A binder for this site on a bacterial adhesin had to solve a mixed chemical problem. Nonpolar isoleucine, leucine and phenylalanine side chains lay among arginines, lysines and histidines, across strands, loops and helical segments. Covering such a surface means shielding the greasy parts from water while giving charged groups and exposed backbone suitable partners.

Target sequence: MSLSSGSGDSGSASGTEGQSGADSSVPGRVQSRINVTNDGLDHIGDRHLDSTVNASQFTISESDLTNLLQNPNTVSTPVTRTIQSGNSINYVREVDAGHVVGTDKFNNYQPTSAMTVITDKYGNLVTAFPGKLK

Starting minibinder, 91 residues: QSEFLKGYLKRMYYDGGIFFLENPDGDLIMLDADESSESFVKNLYKFFKGDEKAIEAVMDALVKMADGDYAKKLKEIKKNYKKIIEELKNQ

Predicted starting complex, target first:
């Protein structure tokens, strides 16, 4: 597996071209990047890329998911919510992938093109799953 | 959702071993069922600002929501959480 960070880092250019709609309280390094970390991919793999787990499940490959997470459309999706995690804050993107990515457990396991992506305060991938945060 | 939780939580749901809880003010927390009991309970205690009545009600609900191996982990956390809260209060 390639361990390159997969950084879609465009944060240095986000000023005027960032029609991001990002909340001004969201750090630039968070809105400008999704670092696809091994820990983040493992988290997703254990929960949302394993059909034996009763959860929302991606129906695209891990390789395709990695590419999707690094896609400019994904990275530019505005962070619209924060979420407490331990002593820190994680940041939520609700992405429209433009194609079916998996099944949504909380919509009767129906196919969905929506994906929730959660990153930490450094832009590192925490997890992702099909569907929107409810 | 139980009506007993309406005063403490606006919503909660569980997907893939992670609980997502939202309080009436719109604050959101994620809790991982794979965390240590200490970490899990500390995060709940902080989120509910030490409201032990709220924590007890929510713990009961979380145990009911979890499935499979995560249910076993949640039951273990529920077994120990009051002791952990007492330790947090002594800090």
């Amino acid at each position: 597996m390639s361990l390159s960070s997969g950084s879609g880092d465009s944060g240095s250019a986000s000023g005027t071209e960032g029609q991001s709609g990002a909340d001004s309280s969201v750090p630039g390094r968070v809105q400008s990047r999704i670092n696809v970390t091994n820990d983040g991919l493992d988290h997703i793999g254990d929960r949302h890329l394993d059909s034996t787990v009763n959860a929302s499940q991606f129906t695209i490959s891990e390789s395709d998911l990695t590419n999707l997470l690094q896609n400019p459309n994904t990275v530019s999706t505005p962070v619209t919510r924060t979420i407490q995690s331990g002593n820190s804050i994680n940041y939520v993107r609700e992405v429209d992938a433009g194609h079916v990515v998996g099944t949504d457990k909380f919509n009767n396991y129906q196919p969905t093109s929506a994906m929730t992506v959660i990153t930490d305060k450094y832009g590192n991938l925490v997890t992702a799953f099909p569907g929107k945060l409810k | 959702q139980s009506e007993f939780l309406k005063g403490y939580l606006k919503r909660m749901y569980y997907d893939g071993g992670i609980f997502f809880l939202e309080n009436p003010d719109g604050d959101l927390i994620m809790l991982d069922a794979d965390e240590s009991s200490e970490s899990f309970v500390k995060n709940l205690y902080k989120f509910f600002k030490g409201d032990e009545k709220a924590i007890e009600a929510v713990m009961d609900a979380l145990v009911k929501m979890a499935d499979g191996d995560y249910a076993k982990k949640l039951k273990e956390i529920k077994k120990n959480y009051k002791k952990i809260i007492e330790e947090l209060k002594n800090q």

All structures and binding outcomes described here were computed predictions, not measurements. Each round made its substitutions in the binder, working from the best design so far.

Round 1 put valine in place of Leu28, in the binder's third strand, and the variant was predicted to bind less avidly than the starting design. Leucine had rested against target Ile83 and Leu133. Valine kept Ile83 and the backbone hydrogen bond to target Gln84 but lost Leu133. Its shorter reach may have been the cost, although contacts also shifted elsewhere. Leucine stayed.

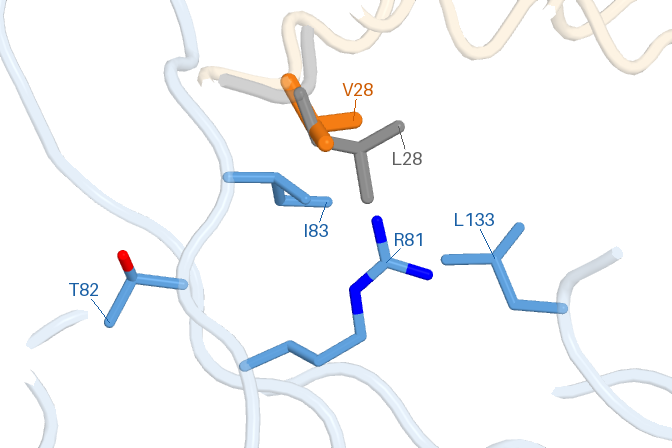
Valine in place of binder Leu28, with the old side chain gray, the new one orange, and target Arg81, Thr82, Ile83 and Leu133 blue. Only one of the repeated predictions is pictured each time, with dashes for its possible hydrogen bonds; a bond that most other predictions lack is treated as absent in the text.

Round 2 combined valine in place of Asp15, in the first strand, with asparagine in place of Met30, in the third. The pair seemed strongly unfavorable to predicted binding. Asp15 had hydrogen-bonded to the side chain and backbone of target Ser56, and Met30 had lain against target Ile83 and Ser85. The variant could not be placed reliably on the target. Losing either the polar group at 15 or the nonpolar chain at 30 could have been responsible, and both substitutions were dropped.

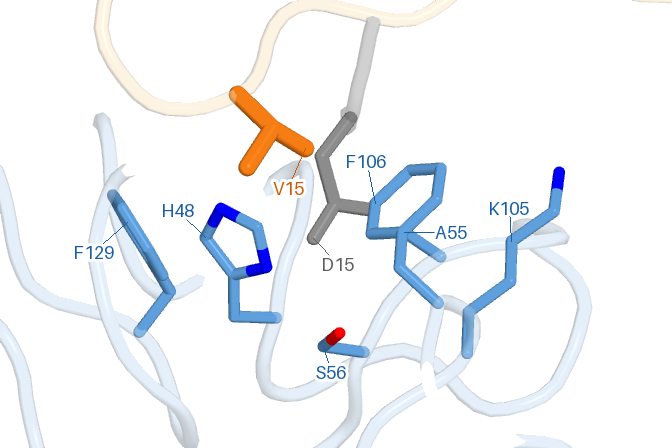
Valine in place of binder Asp15, with target residues including Ala55, Ser56 and Phe106.

Round 3 tried asparagine in place of Asp15 alone. The predicted outcome was a gain of affinity. Asparagine kept the hydrogen bonds to target Ser56 and the contact with target Phe106, though it no longer leaned on target Ala55. The backbone of binder Tyr14 also gained a hydrogen bond to target Lys105. A neutral amide is cheaper to remove from water than a carboxylate, which may have suited a spot beside an aromatic ring. Asn15 was carried forward.

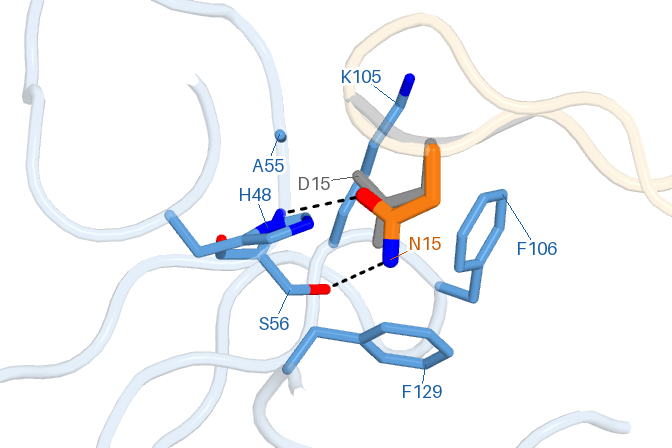
Asparagine in place of binder Asp15, with target residues including Ala55, Ser56, Lys105 and Phe106.

Round 4 put lysine in place of Asn15 and phenylalanine in place of Asn43, in the second helix. The change was predicted to hurt binding badly, and it was discarded. No dependable bound arrangement emerged. Asn43 had only grazed target Gly86, whereas Asn15 had been bonded to target Ser56. A long, positive lysine plausibly fitted poorly there, but its effect could not be separated from that of the phenylalanine.

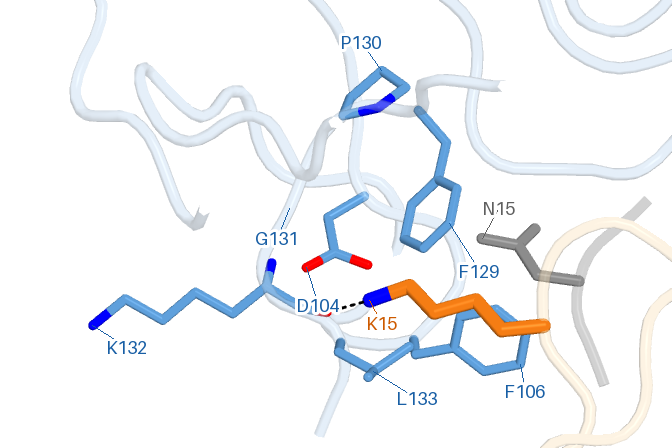
Lysine in place of binder Asn15, with target residues including Asp104, Phe106, Phe129 and Leu133.

Round 5 paired valine in place of Leu28 with valine in place of Asp32, both in the third strand. The mutant's predicted binding was greatly diminished. Position 28 kept its contacts with target Ile83 and Gln84, but Val32 could not replace aspartate's salt bridge to target Arg47. Binder Tyr14 and Met30 lost contacts too. Since Val28 alone had cost less in an earlier design, the missing salt bridge probably added to the damage. Neither valine was kept.

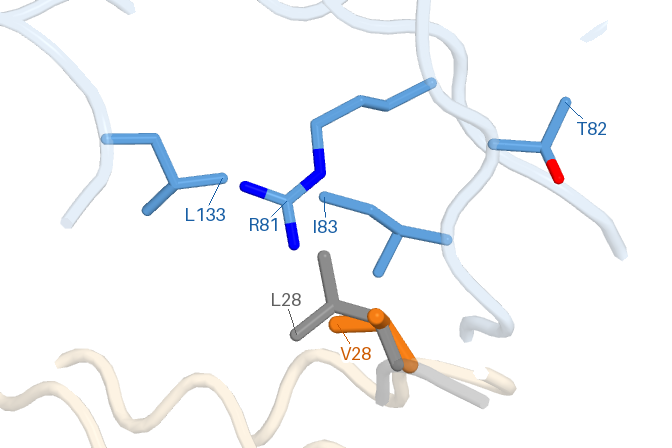
Valine in place of binder Leu28, shown with target Arg81, Thr82, Ile83 and Leu133.

Introduced in round 6, tyrosine in place of Met30 was a large setback for predicted binding. Methionine had fitted against target Ile83, Ser85 and Asn90. Tyrosine gave up Asn90, reached target Ile118 and hydrogen-bonded to target His43, with the backbone bond to target Gln84 intact. These contacts did not explain the loss, though a rigid ring may have been harder to accommodate than a flexible chain. Methionine remained.

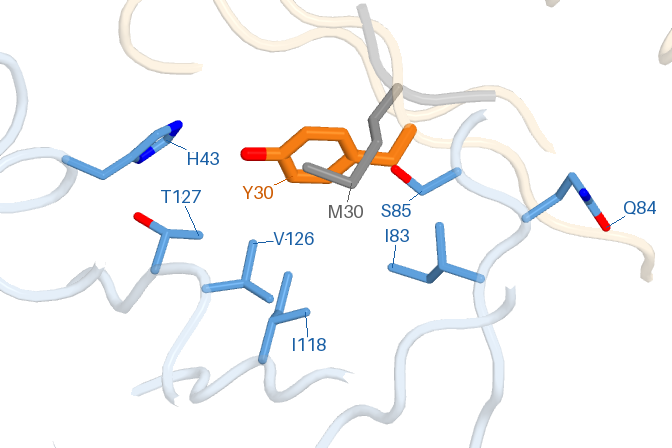
Tyrosine in place of binder Met30, with target residues including His43, Ile83, Ser85 and Ile118.

In round 7, the binder with valine in place of Met30 was expected to bind far less avidly than the best design so far. Its position on the target was too uncertain to read new contacts, and it was set aside. Valine is nonpolar but short and branched. Taken with the tyrosine result, this suggested that the surface around target Ile83 called for methionine's length and flexibility as well as its greasiness.

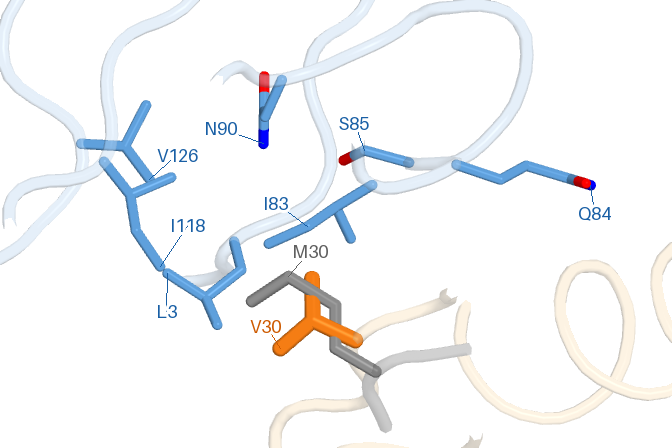
Valine in place of binder Met30, with target residues including Ile83, Ser85, Asn90 and Ile118.

Round 8 put glutamate in place of Tyr14, in the first strand, and this appeared favorable to binding in the prediction. Tyrosine had engaged target Lys105 only through a backbone hydrogen bond. Glutamate kept that bond and added a salt bridge to the same lysine, the likeliest source of the gain. Elsewhere, binder Ile18 met target Arg47, and binder Met30 traded target Ser85 for Ile118. Glu14 joined Asn15 in the best design so far.

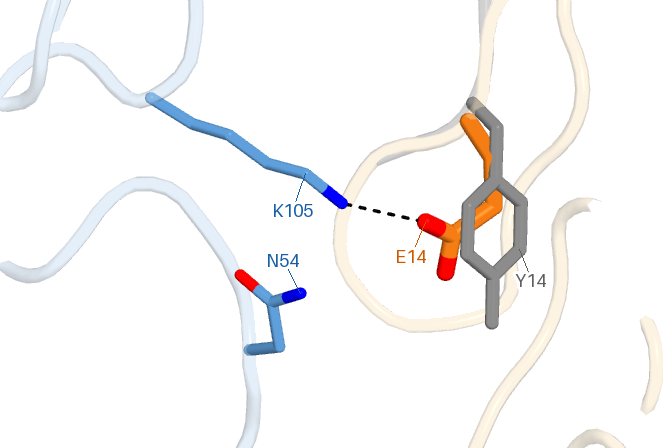
Glutamate in place of binder Tyr14, with target Asn54 and Lys105.

Round 9 tested glutamine in place of Glu22, in the second strand. The predicted outcome was essentially no change in affinity. A salt bridge to target Arg81 dwindled to a glancing contact, so that ion pair apparently contributed little, perhaps because water competed for both charges. Glu22 was retained.

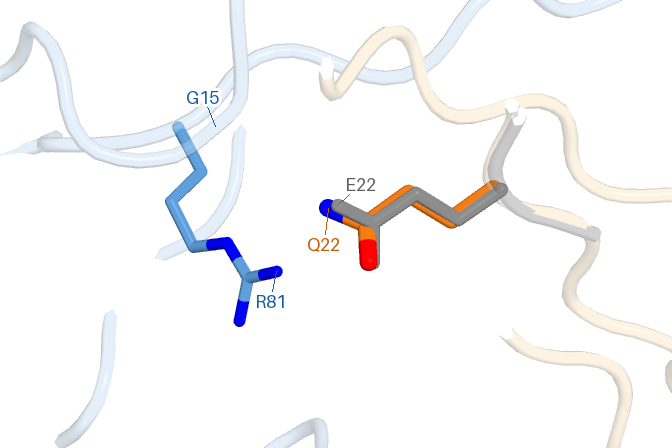
Glutamine in place of binder Glu22, with target Gly15 and Arg81.

Round 10 put aspartate in place of Tyr70, in the fourth helix, a change computed to hurt binding. Tyrosine had only brushed target Asp46, Arg47 and Val53, and aspartate made no lasting contact. Such light contacts explained little. Repulsion from target Asp46 or poorer packing within the binder were both possible, and Tyr70 stayed.

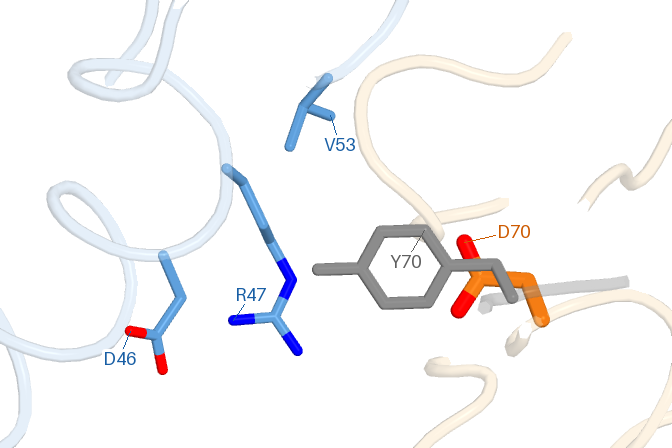
Aspartate in place of binder Tyr70, with target Asp46, Arg47 and Val53.

The round 11 mutant carried proline in place of Arg11, in the first strand, and its predicted binding was preserved. Arginine had lain along target Lys134, while proline made no consistent contact with the target. Proline usually disrupts strands, but here it was tolerated, with some packing rearranged elsewhere. The arginine contact seemed dispensable, though proline offered no advantage and was not adopted.

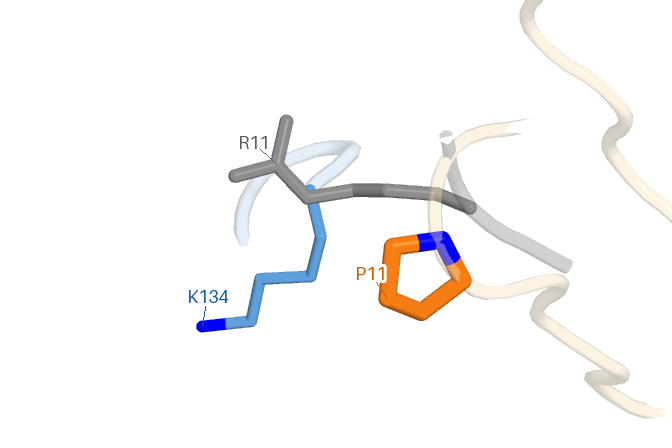
Proline in place of binder Arg11, with target Lys134.

Introduced in round 12, lysine in place of Arg11 was a neutral change for modelled binding. Lysine lay against target Lys134 as arginine had and added a hydrogen bond to its backbone. The added bond brought no evident benefit, and the best design so far was unchanged.

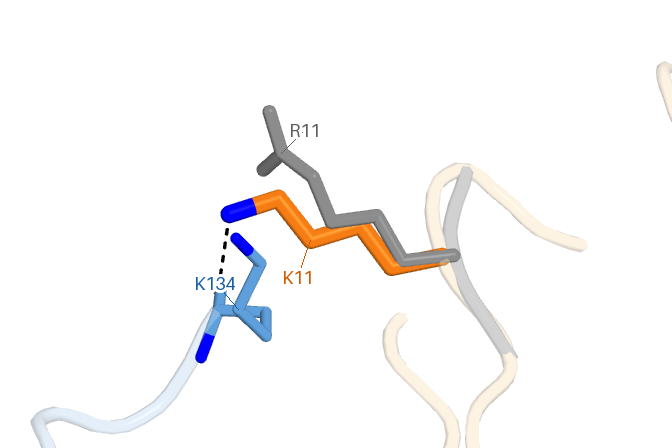
Lysine in place of binder Arg11, with target Lys134.

In round 13, the binder with leucine in place of Gly26, in the third strand, was predicted to bind much less avidly than the best design so far. Glycine had made only faint contact with target Arg81, and the variant gave no trustworthy complex. Glycine can adopt backbone angles that other residues resist, so leucine may have distorted the binder's own sheet. Gly26 was kept.

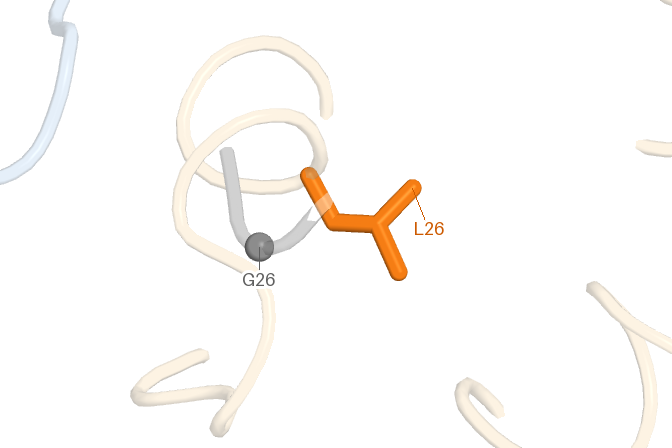
Leucine in place of binder Gly26, with the variant laid onto the earlier design's pose.

Round 14 combined asparagine in place of Ile29, in the third strand, with glutamine in place of Asp34, in a loop. Together they seemed inconsequential for predicted binding. Packing against target Gln84 at position 29 and the salt bridge to target Arg47 at position 34 both faded to marginal contacts. Binder Phe20, Glu22 and Asp32 also lost contacts, while binder Asn15, Met30 and Asn43 gained others, possibly in compensation. The pair was not carried forward.

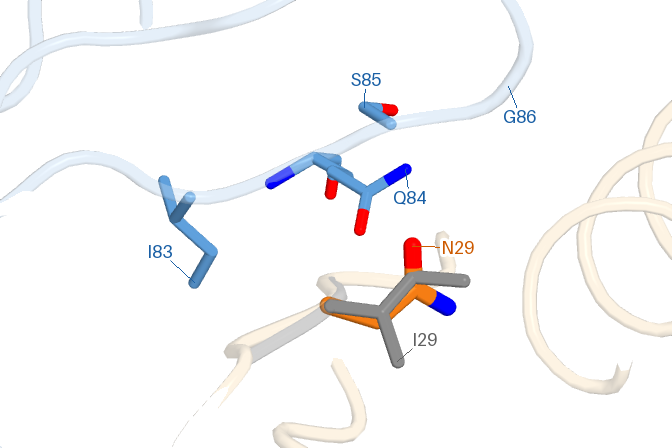
Asparagine in place of binder Ile29, with target Ile83, Gln84, Ser85 and Gly86.

Round 15 put tyrosine in place of Arg11 and arginine in place of Tyr13, both in the first strand. The predicted outcome was higher affinity. Tyr11 kept the packing against target Lys134 and added a hydrogen bond to the backbone of target Leu133. Arg13 still lay against target Phe106 and Lys134 but no longer against Leu133, and its hydrogen bond moved from the backbone of Lys134 to that of Leu133. Binder Glu22 gained a salt bridge to target Lys134, and the backbone of binder Gly26 bonded to target Arg81. The exchange may have seated the target's C-terminal tail better, although neither substitution could be credited alone. Both were kept.

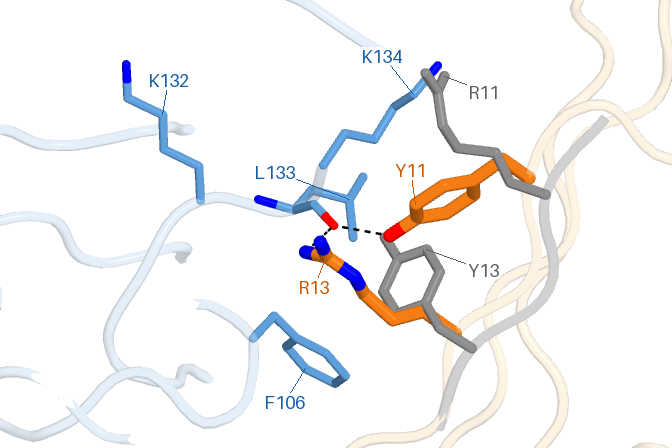
Arginine in place of binder Tyr13 and tyrosine in place of binder Arg11, with target Phe106, Lys132, Leu133 and Lys134.

Round 16 tried glutamate in place of Asp34, and the change was neutral for predicted binding. Despite its identical charge, the longer side chain lost the salt bridge and only skimmed target Arg47. As in round 14, this bridge looked expendable, perhaps because binder Asp32 paired with the same arginine. Asp34 stayed.

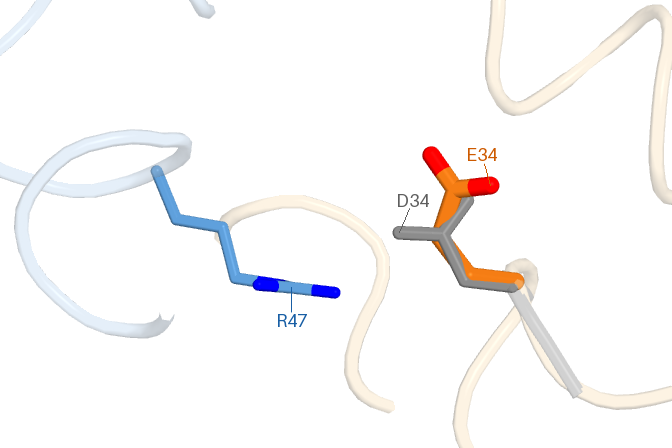
Glutamate in place of binder Asp34, with target Arg47 and the old binder laid onto the new pose.

The round 17 mutant had valine in place of Glu14 and tyrosine in place of Ile29, and its computed binding was sharply diminished. Val14 kept the backbone hydrogen bond to target Lys105 but lost the salt bridge. Tyr29 maintained contact with target Gln84 and bonded to the backbone of target Gly86, while binder Met30 lost touch with target Asn90. A penalty for removing the charge would agree with round 8, but the tyrosine may also have contributed. Both were rejected.

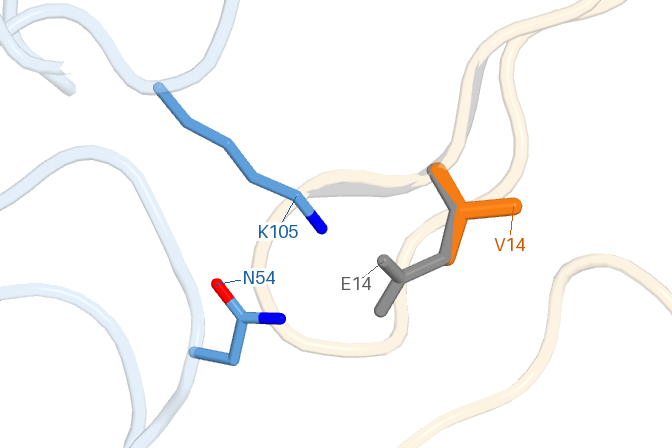
Valine in place of binder Glu14, with target Asn54 and Lys105.

The best design overall came from round 15 and differed from the start by Tyr11, Arg13, Glu14 and Asn15. It was predicted to bind far better than the starting design, with a confidently modelled interface.

Final sequence: QSEFLKGYLKYMRENGGIFFLENPDGDLIMLDADESSESFVKNLYKFFKGDEKAIEAVMDALVKMADGDYAKKLKEIKKNYKKIIEELKNQ

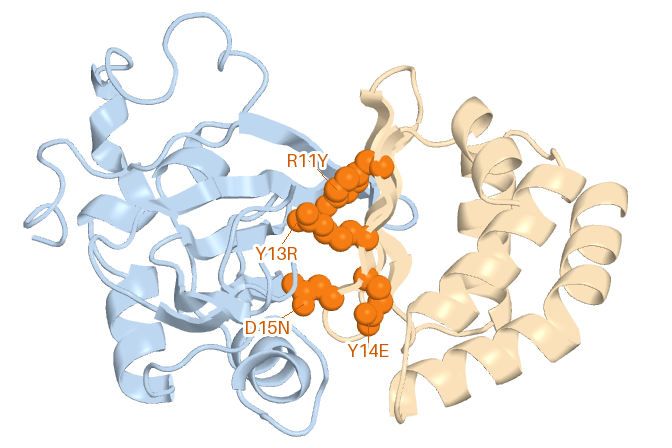
The whole final complex, with the target pale blue, the binder pale orange and the side chains that differ from the start as orange spheres.

Along the binder's first strand, the predictions favored tyrosine at 11 together with arginine at 13 against the target's tail, an acidic side chain at 14 for target Lys105, and a small neutral amide at 15 for target Ser56. In the nonpolar center, binder Phe20, which was never varied, covered target Ile83, Ile118, Phe129 and Leu133. Beside it, the predictions preferred leucine at 28 and methionine at 30, whose side chains met target Ile83 while their backbones paired with target Gln84. They also supported keeping glycine at 26, tyrosine at 70 and probably aspartate at 32, opposite target Arg47. The salt bridges from binder positions 22 and 34 mattered little when tested.

The substitutions to avoid, by these predictions, were a shorter branched side chain at 28 or 30, tyrosine at 30, bulk at 26 and aspartate at 70. Valine at 14, 15 or 32 and lysine at 15 were also suspect, although each had been tried only alongside another substitution.